The target is a histidine phosphatase family protein from Bacteroidota. Its site spans a helical surface and a neighboring strand and loops, with nonpolar side chains set among charged and polar ones.

Target sequence: MKELTILRHAKSNRPYGVEDINRPLSAEGIERIKKVSHNKDDFFVDADVIISSPAKRALHTAMIMMSELDLPQEKLIIERNLYTFSGFNVIDFVYALRDHWNKVVIVGHNPAFIELINHFSDTGIDHLRTSGLAKISFDKDQWSEINKGQIILGQKINYH

Starting minibinder, 63 residues: MSDEELEKALEETEAEIRRLWPLFKKALKAGSPEFLPIFDRLFELFGFLADNILEGLTYADRL

Modelled complex:
């Protein structure tokens, strides 16, 4: 059994003259990820590893979530390949995950994460908000062998 | 930088992350603005790890 939790970074600012990788979280983004962390703690607390993009907004999102849930900082690693906006690149990253990790949290970016979710789920989504999350469960023992999984969304879907 | 210098720098970076993490947690839970400079420092330290993780020199191998 493999479980992939996908967390889009919290809302960020775009101050003039700041490189994209260094864009900070907004005050609103910080408060929302605190709330999401508590409300959706079952998405994160059993993770074997939490893997973040090196972008400031993603890394800070992961750090806040882990702090709110008292997760040990040793579970956090940074992966340069998660700093991507391409679904192809992040899908390749997921296939290459270590098989001793059964429950993985990744923190990163759209549209890569929407494309990732839609690749591994029969029910597609057209929106993943900042601080939005999904968990996909696969009945496989190896990440290289995963296909479509069972998805649980950690955000409300407005049907009306 | 030599392999020995890199290994020492990685060890020092990991030690500083370990020192700062509980301070960050405490400040964040208290709602103190003091978490912001710790936040930026941790970003720099994790960035150093990310830039210098190569085959055989990974933080993840410690999990």
């Amino acid at each position: 059994m493999k479980e992939l939790t996908i967390l889009r970074h919290a809302k960020s600012n775009r101050p003039y003259g700041v490189e994209d990788i260094n864009r900070p979280l907004s005050a609103e983004g910080i408060e929302r990820i605190k709330k999401v962390s508590h409300n959706k703690d079952d998405f994160f607390v059993d993770a074997d590893v939490i893997i973040s993009s090196p972008a400031k907004r993603a890394l800070h999102t992961a750090m806040i979530m882990m702090s709110e849930l008292d997760l040990p900082q040793e579970k956090l690693i940074i992966e340069r390949n998660l700093y991507t906006f391409s679904g192809f690149n992040v899908i390749d990253f997921v296939y290459a995950l270590r098989d001793h990790w059964n429950k993985v949290v990744i923190v990163g970016h759209n549209p890569a994460f929407i494309e990732l979710i839609n690749h591994f789920s029969d029910t597609g989504i057209d929106h993943l908000r900042t601080s939005g999350l999904a968990k996909i469960s696969f009945d496989k023992d190896q990440w290289s062998e995963i296909n479509k999984g069972q998805i649980i969304l950690g955000q409300k879907i407005n049907y009306h | 930088m030599s392999d020995e210098e890199l290994e020492k720098a990685l060890e020092e970076t990991e030690a500083e992350i370990r020192r700062l993490w509980p301070l960050f947690k405490k400040a964040l839970k208290a709602g103190s603005p003091e978490f912001l400079p710790i936040f930026d420092r941790l970003f720099e330290l994790f960035g150093f790890l990310a830039d210098n993780i190569l085959e055989g020199l990974t933080y993840a191998d410690r999990l």

All structures and outcomes described here are computed predictions rather than experimental results.

At the start, the binder's first helix lays Trp21, Phe24 and Leu28 around target Met63, Ile64 and Ser67. Its second helix reaches from target His60 to Ile78, and its terminal loop lies near target Ile77 and Arg98. Each variant is made from the best design so far, the working design, and compared with it.

Checked in silico, Phe43Arg looks like an upgrade in binding. The second-helix phenylalanine rests against target Lys56 and His60. Arginine lies along Lys56 and Leu59 and hydrogen-bonds to the target's Asn22 and the backbone of Ile21 and Pro54. A flexible chain with a polar tip may suit this partly polar spot better than a ring, despite the like charge of Lys56. The mutation is kept.

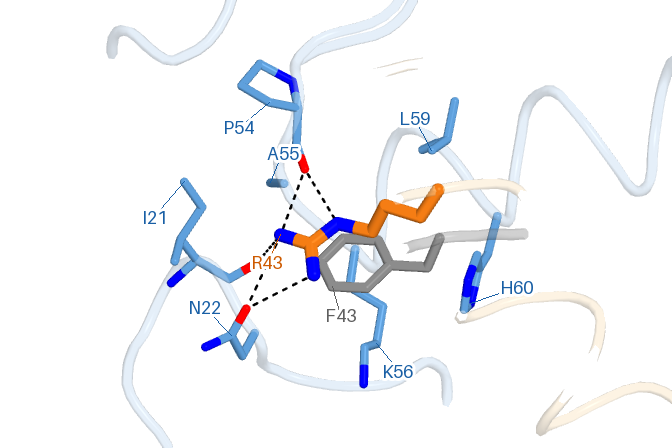
Phe43Arg near target Ile21, Asn22, Pro54 and Lys56, with the old side chain gray, the new one orange and target residues blue. These views use one predicted model apiece and draw its polar contacts as dashes; the text follows the consensus of the predictions, so the two can differ.

Carrying Arg18Asn, the binder is predicted to be unchanged in binding. In the first helix, arginine grazes target Gln73, whereas asparagine hydrogen-bonds to it. The bond may merely replace one with water, and Arg18 stays.

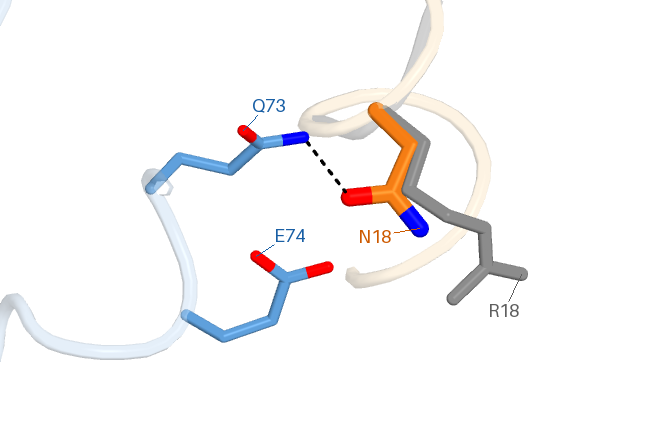
Arg18Asn beside target Gln73 and Glu74.

If the binder undergoes Phe24Val and Phe39Arg, its complex is expected to form far less readily. The two rings, one from each helix, meet at target Met63, with Phe24 also touching Ser67 and Phe39 touching His60 and Ile64. The variant cannot be placed reliably, so its contacts are unknown. Shrinking one side chain and charging the other plausibly disrupts a nonpolar cluster, though neither can be blamed alone. Both are dropped.

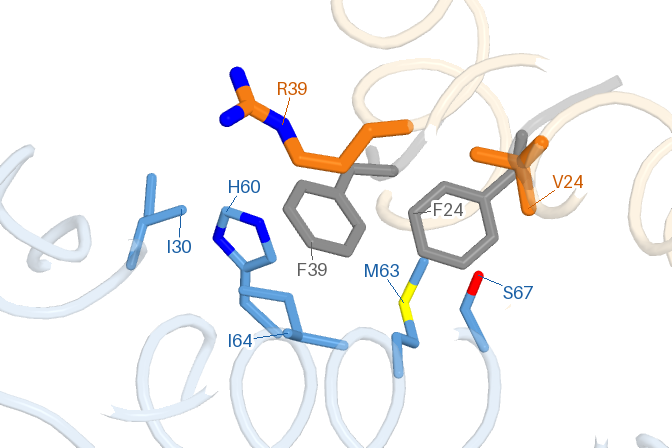
Phe24Val and Phe39Arg with target His60, Met63, Ile64 and Ser67.

With Trp21Tyr and Phe39Asn in place, the modelled binder underperforms the working design. Tryptophan covers target Met63, Met66 and Gln73; tyrosine keeps Gln73 and hydrogen-bonds to the Leu71 backbone, but leaves both methionines. Asn39 retains target His60 and Met63, hydrogen-bonding to the former, and loses Ile64. The new bonds seem not to repay the lost nonpolar contact, and the pair is set aside.

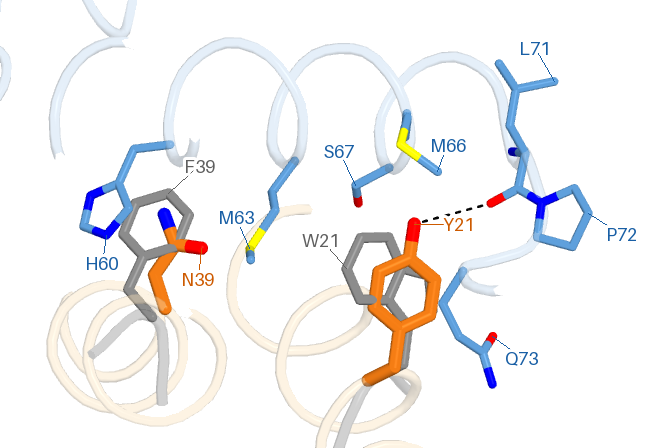
Trp21Tyr and Phe39Asn among target His60, Met63, Met66, Leu71 and Gln73.

For the variant with Gly47Ile and Leu63Trp, computed binding strength holds steady. Gly47, in the second helix, skims target Ile78, while isoleucine reaches Pro54. At the binder's terminus, tryptophan exchanges leucine's contact with target Lys75 for Gln73 and keeps Glu74. The added bulk brings no evident net benefit and is not retained.

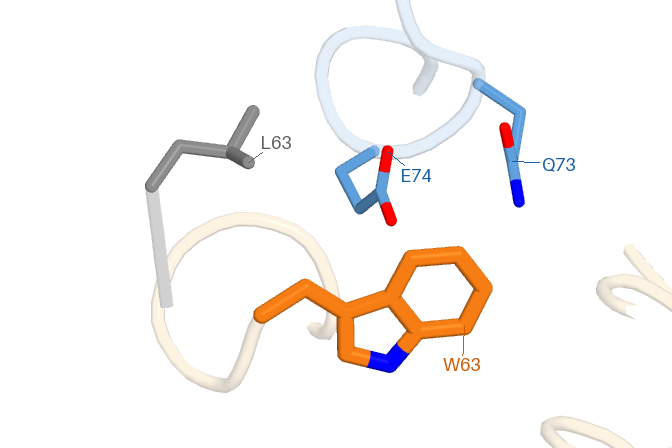
Leu63Trp near target Gln73 and Glu74, with the old binder laid onto the new pose.

Taken on its own, Thr58Asn is predicted to be binding-neutral. This loop threonine only brushes target Arg98 and Trp101, and asparagine brushes Arg98 alone. Little contact is at stake, and Thr58 remains.

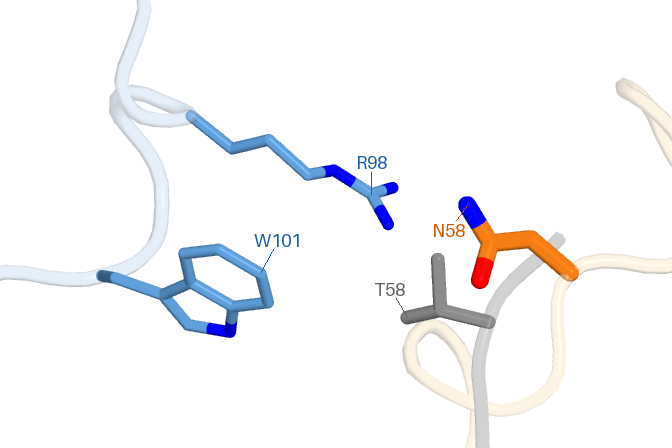
Thr58Asn beside target Arg98 and Trp101.

Checked computationally, Phe39His looks like a wash. Histidine preserves the contacts with target His60 and Met63, trades Ile64 for Lys56, and hydrogen-bonds to the His60 backbone. A more polar ring apparently serves equally well, and the working design keeps Phe39.

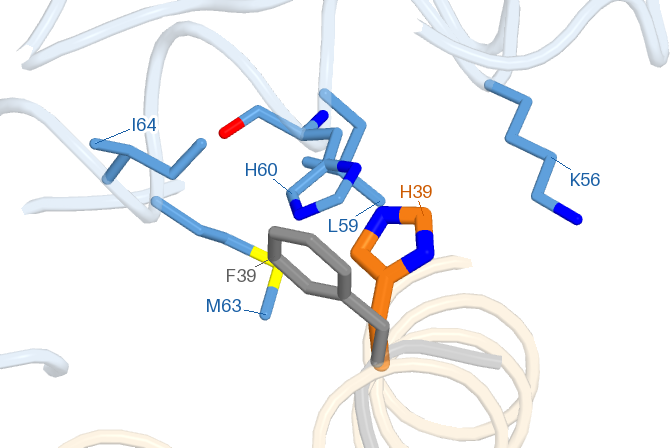
Phe39His among target Lys56, His60, Met63 and Ile64.

Carrying Arg18Met, the binder is level with the working design in modelled binding. Methionine grazes target Gln73, as arginine does, and also Glu74. The positive charge here seems dispensable, but the mutation is not adopted.

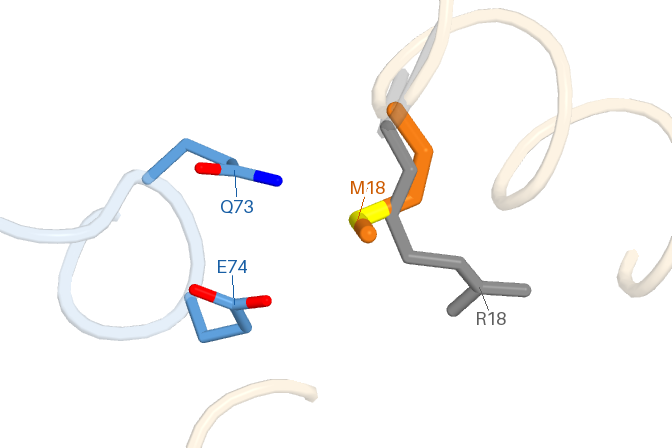
Arg18Met near target Gln73 and Glu74.

If the binder takes on Leu63Asn, its complex is predicted to form about as readily. Leucine leans on target Glu74 and Lys75, whereas asparagine finds no lasting partner, which suggests that this terminal packing contributes little. The working design is left as it is.

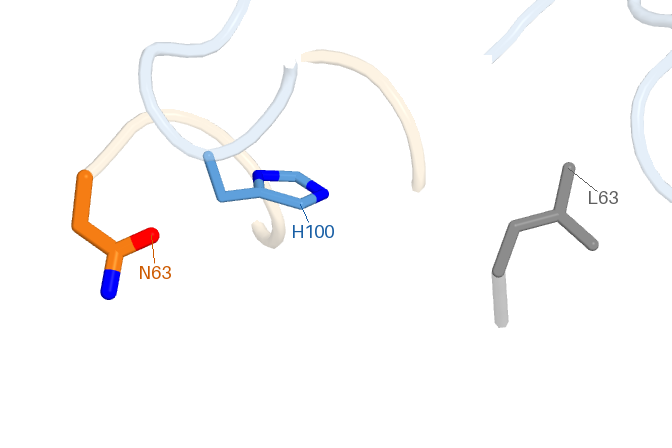
Leu63Asn and target His100, with the old binder superimposed on the new pose.

With Phe35Met in place, the binder is predicted to outbind the working design by a wide margin. This second-helix side chain moves from target Ile30 to His60. Nearby, binder Phe24 gains target Ile64, while binder Phe39 gives it up for Lys56 and Leu59. Flexible methionine may let the neighboring rings settle more snugly against the target's helix. Met35 joins Arg43 in the working design.

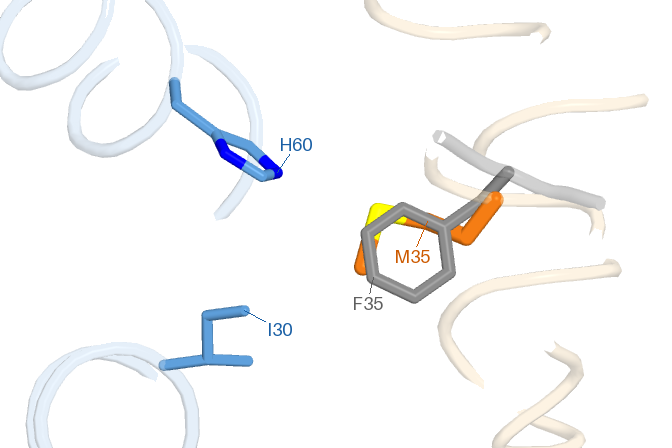
Phe35Met with target Ile30 and His60.

For the Leu36Lys variant, predicted binding strength persists. One step along the helix, leucine scarcely reaches target His60 and lysine scarcely reaches Ile30. The position probably lies far enough out for a charge to remain hydrated. Leu36 stays.

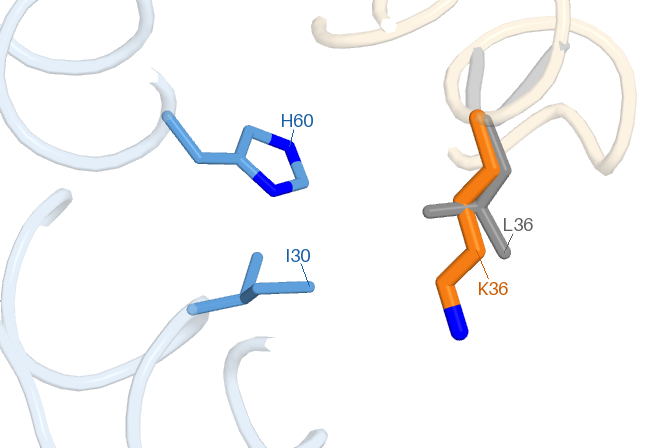
Leu36Lys near target Ile30 and His60.

Taken alone, Phe39Thr appears neutral for computed binding. Threonine maintains contact with target His60 and Met63 but gives up Lys56 and Leu59. With Met35 present, at least, an aromatic ring seems unnecessary here. This hints that the earlier paired losses owe something to binder positions 21 and 24, without proving it. Phe39 is retained.

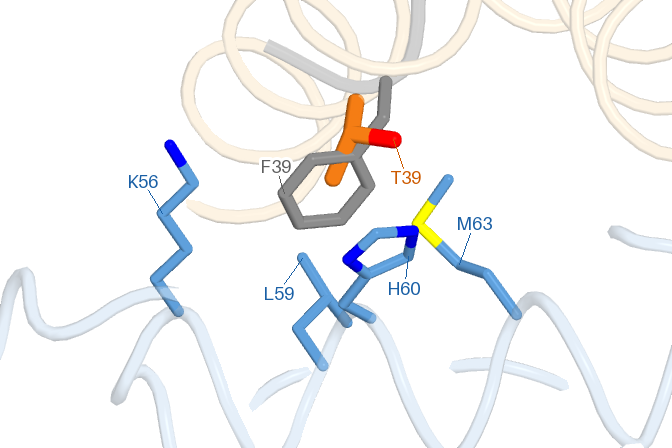
Phe39Thr among target Lys56, Leu59, His60 and Met63.

Checked together in silico, Leu54Pro and Leu63Gln look like a gain in binding. Neither leucine nor proline at loop position 54 holds a contact with the target. Leu63 has no stable partner in the current working design, whereas glutamine rests on target Glu74. In between, binder Gly56 gains a backbone hydrogen bond to target Arg98, and binder Thr58 settles against Ile77 and Trp101. Proline may restrict the loop to a favorable shape, but the two contributions cannot be separated. Both mutations are carried forward.

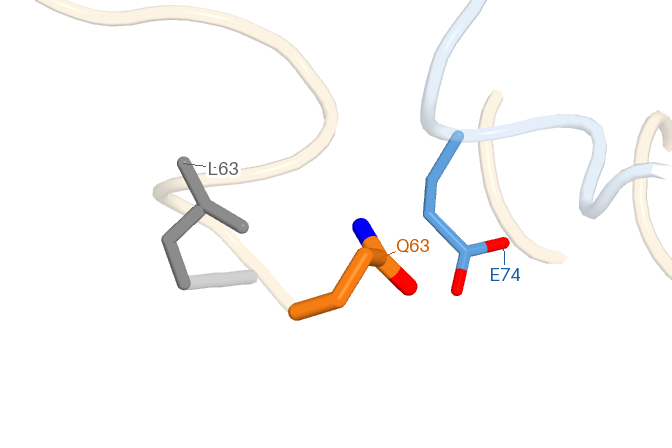
Leu63Gln beside target Glu74, with the old binder overlaid on the new pose.

Carrying Arg18Glu, the binder is essentially unchanged in predicted affinity. Both side chains merely skim target Gln73, and tolerance of a reversed charge fits a peripheral position. Arg18 again remains.

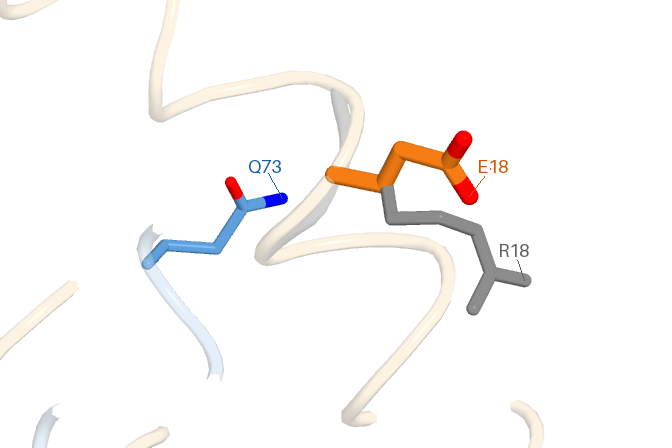
Arg18Glu beside target Gln73.

If the binder undergoes Leu57Asp, the complex is expected to form as readily as before. The loop leucine lightly touches target Arg98. Aspartate could in principle pair with that arginine, but it makes no persistent contact and is not kept.

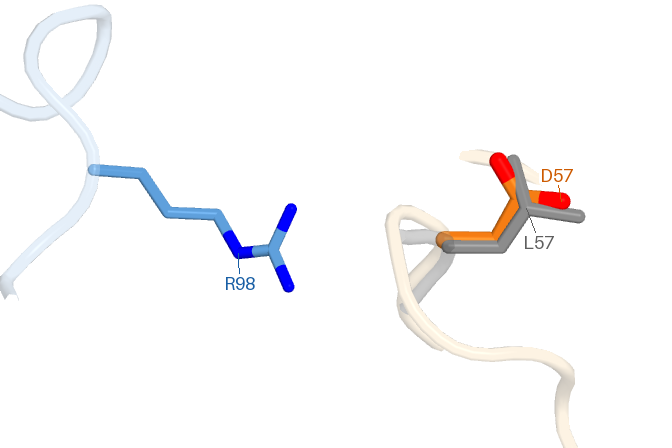
Leu57Asp near target Arg98.

With Arg43Lys in place, the binder appears to match the working design in computed binding. Lysine still lies along target Lys56 and Leu59 but lacks the hydrogen bonds to Ile21, Asn22 and Pro54. Those bonds therefore seem inessential, and the advantage over phenylalanine may lie in the long, flexible, positively charged chain that both residues offer. Arg43 stays.

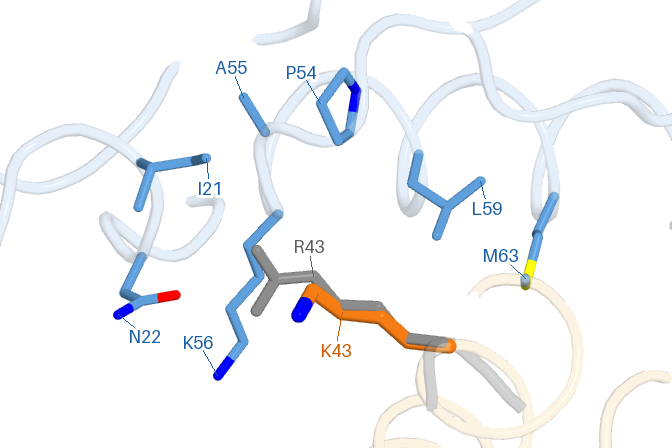
Arg43Lys among target Ile21, Asn22, Pro54, Lys56 and Leu59.

The best design overall carries Phe35Met, Phe43Arg, Leu54Pro and Leu63Gln. It is predicted to bind far better than the start, and its interface is modelled with confidence.

Final sequence: MSDEELEKALEETEAEIRRLWPLFKKALKAGSPEMLPIFDRLRELFGFLADNIPEGLTYADRQ

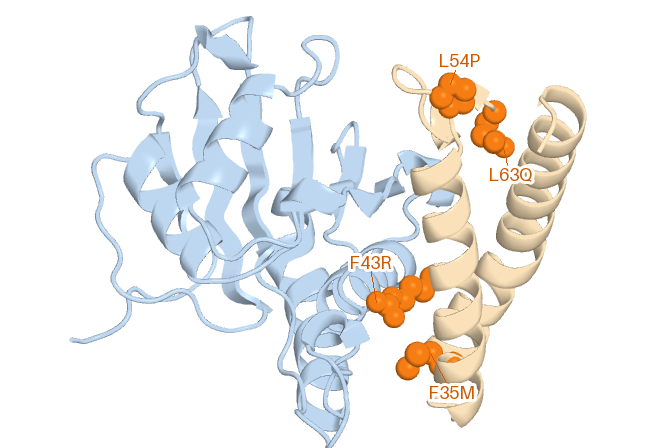
The final complex, with the target pale blue, the binder pale orange and side chains that differ from the start as orange spheres.

For this target, the predictions favor broad nonpolar cover around Met63, Ile64 and Met66, supplied by binder Trp21 and Phe24 with Leu28 and Leu42 alongside. In the binder's second helix, they prefer methionine at 35 against target His60, and arginine or lysine at 43 along target Lys56 and Leu59, to phenylalanine at either place. Binder position 39 accepts phenylalanine, histidine or threonine, each touching target His60 and Met63.

In the binder's loop, Pro54 and Gln63 are favored as a pair, with added contact at target Ile77, Arg98 and Trp101. Salt bridges from binder Lys25, Asp40 and Asp61 to target Asp70, Lys56 and Arg98, respectively, flank the interface, though no variant tests them. Binder positions 18, 36 and 57 appear indifferent to the mutations tried. The combination to avoid, by these predictions, is a smaller side chain at 21 or 24 together with a polar or charged one at 39, even where it brings new hydrogen bonds.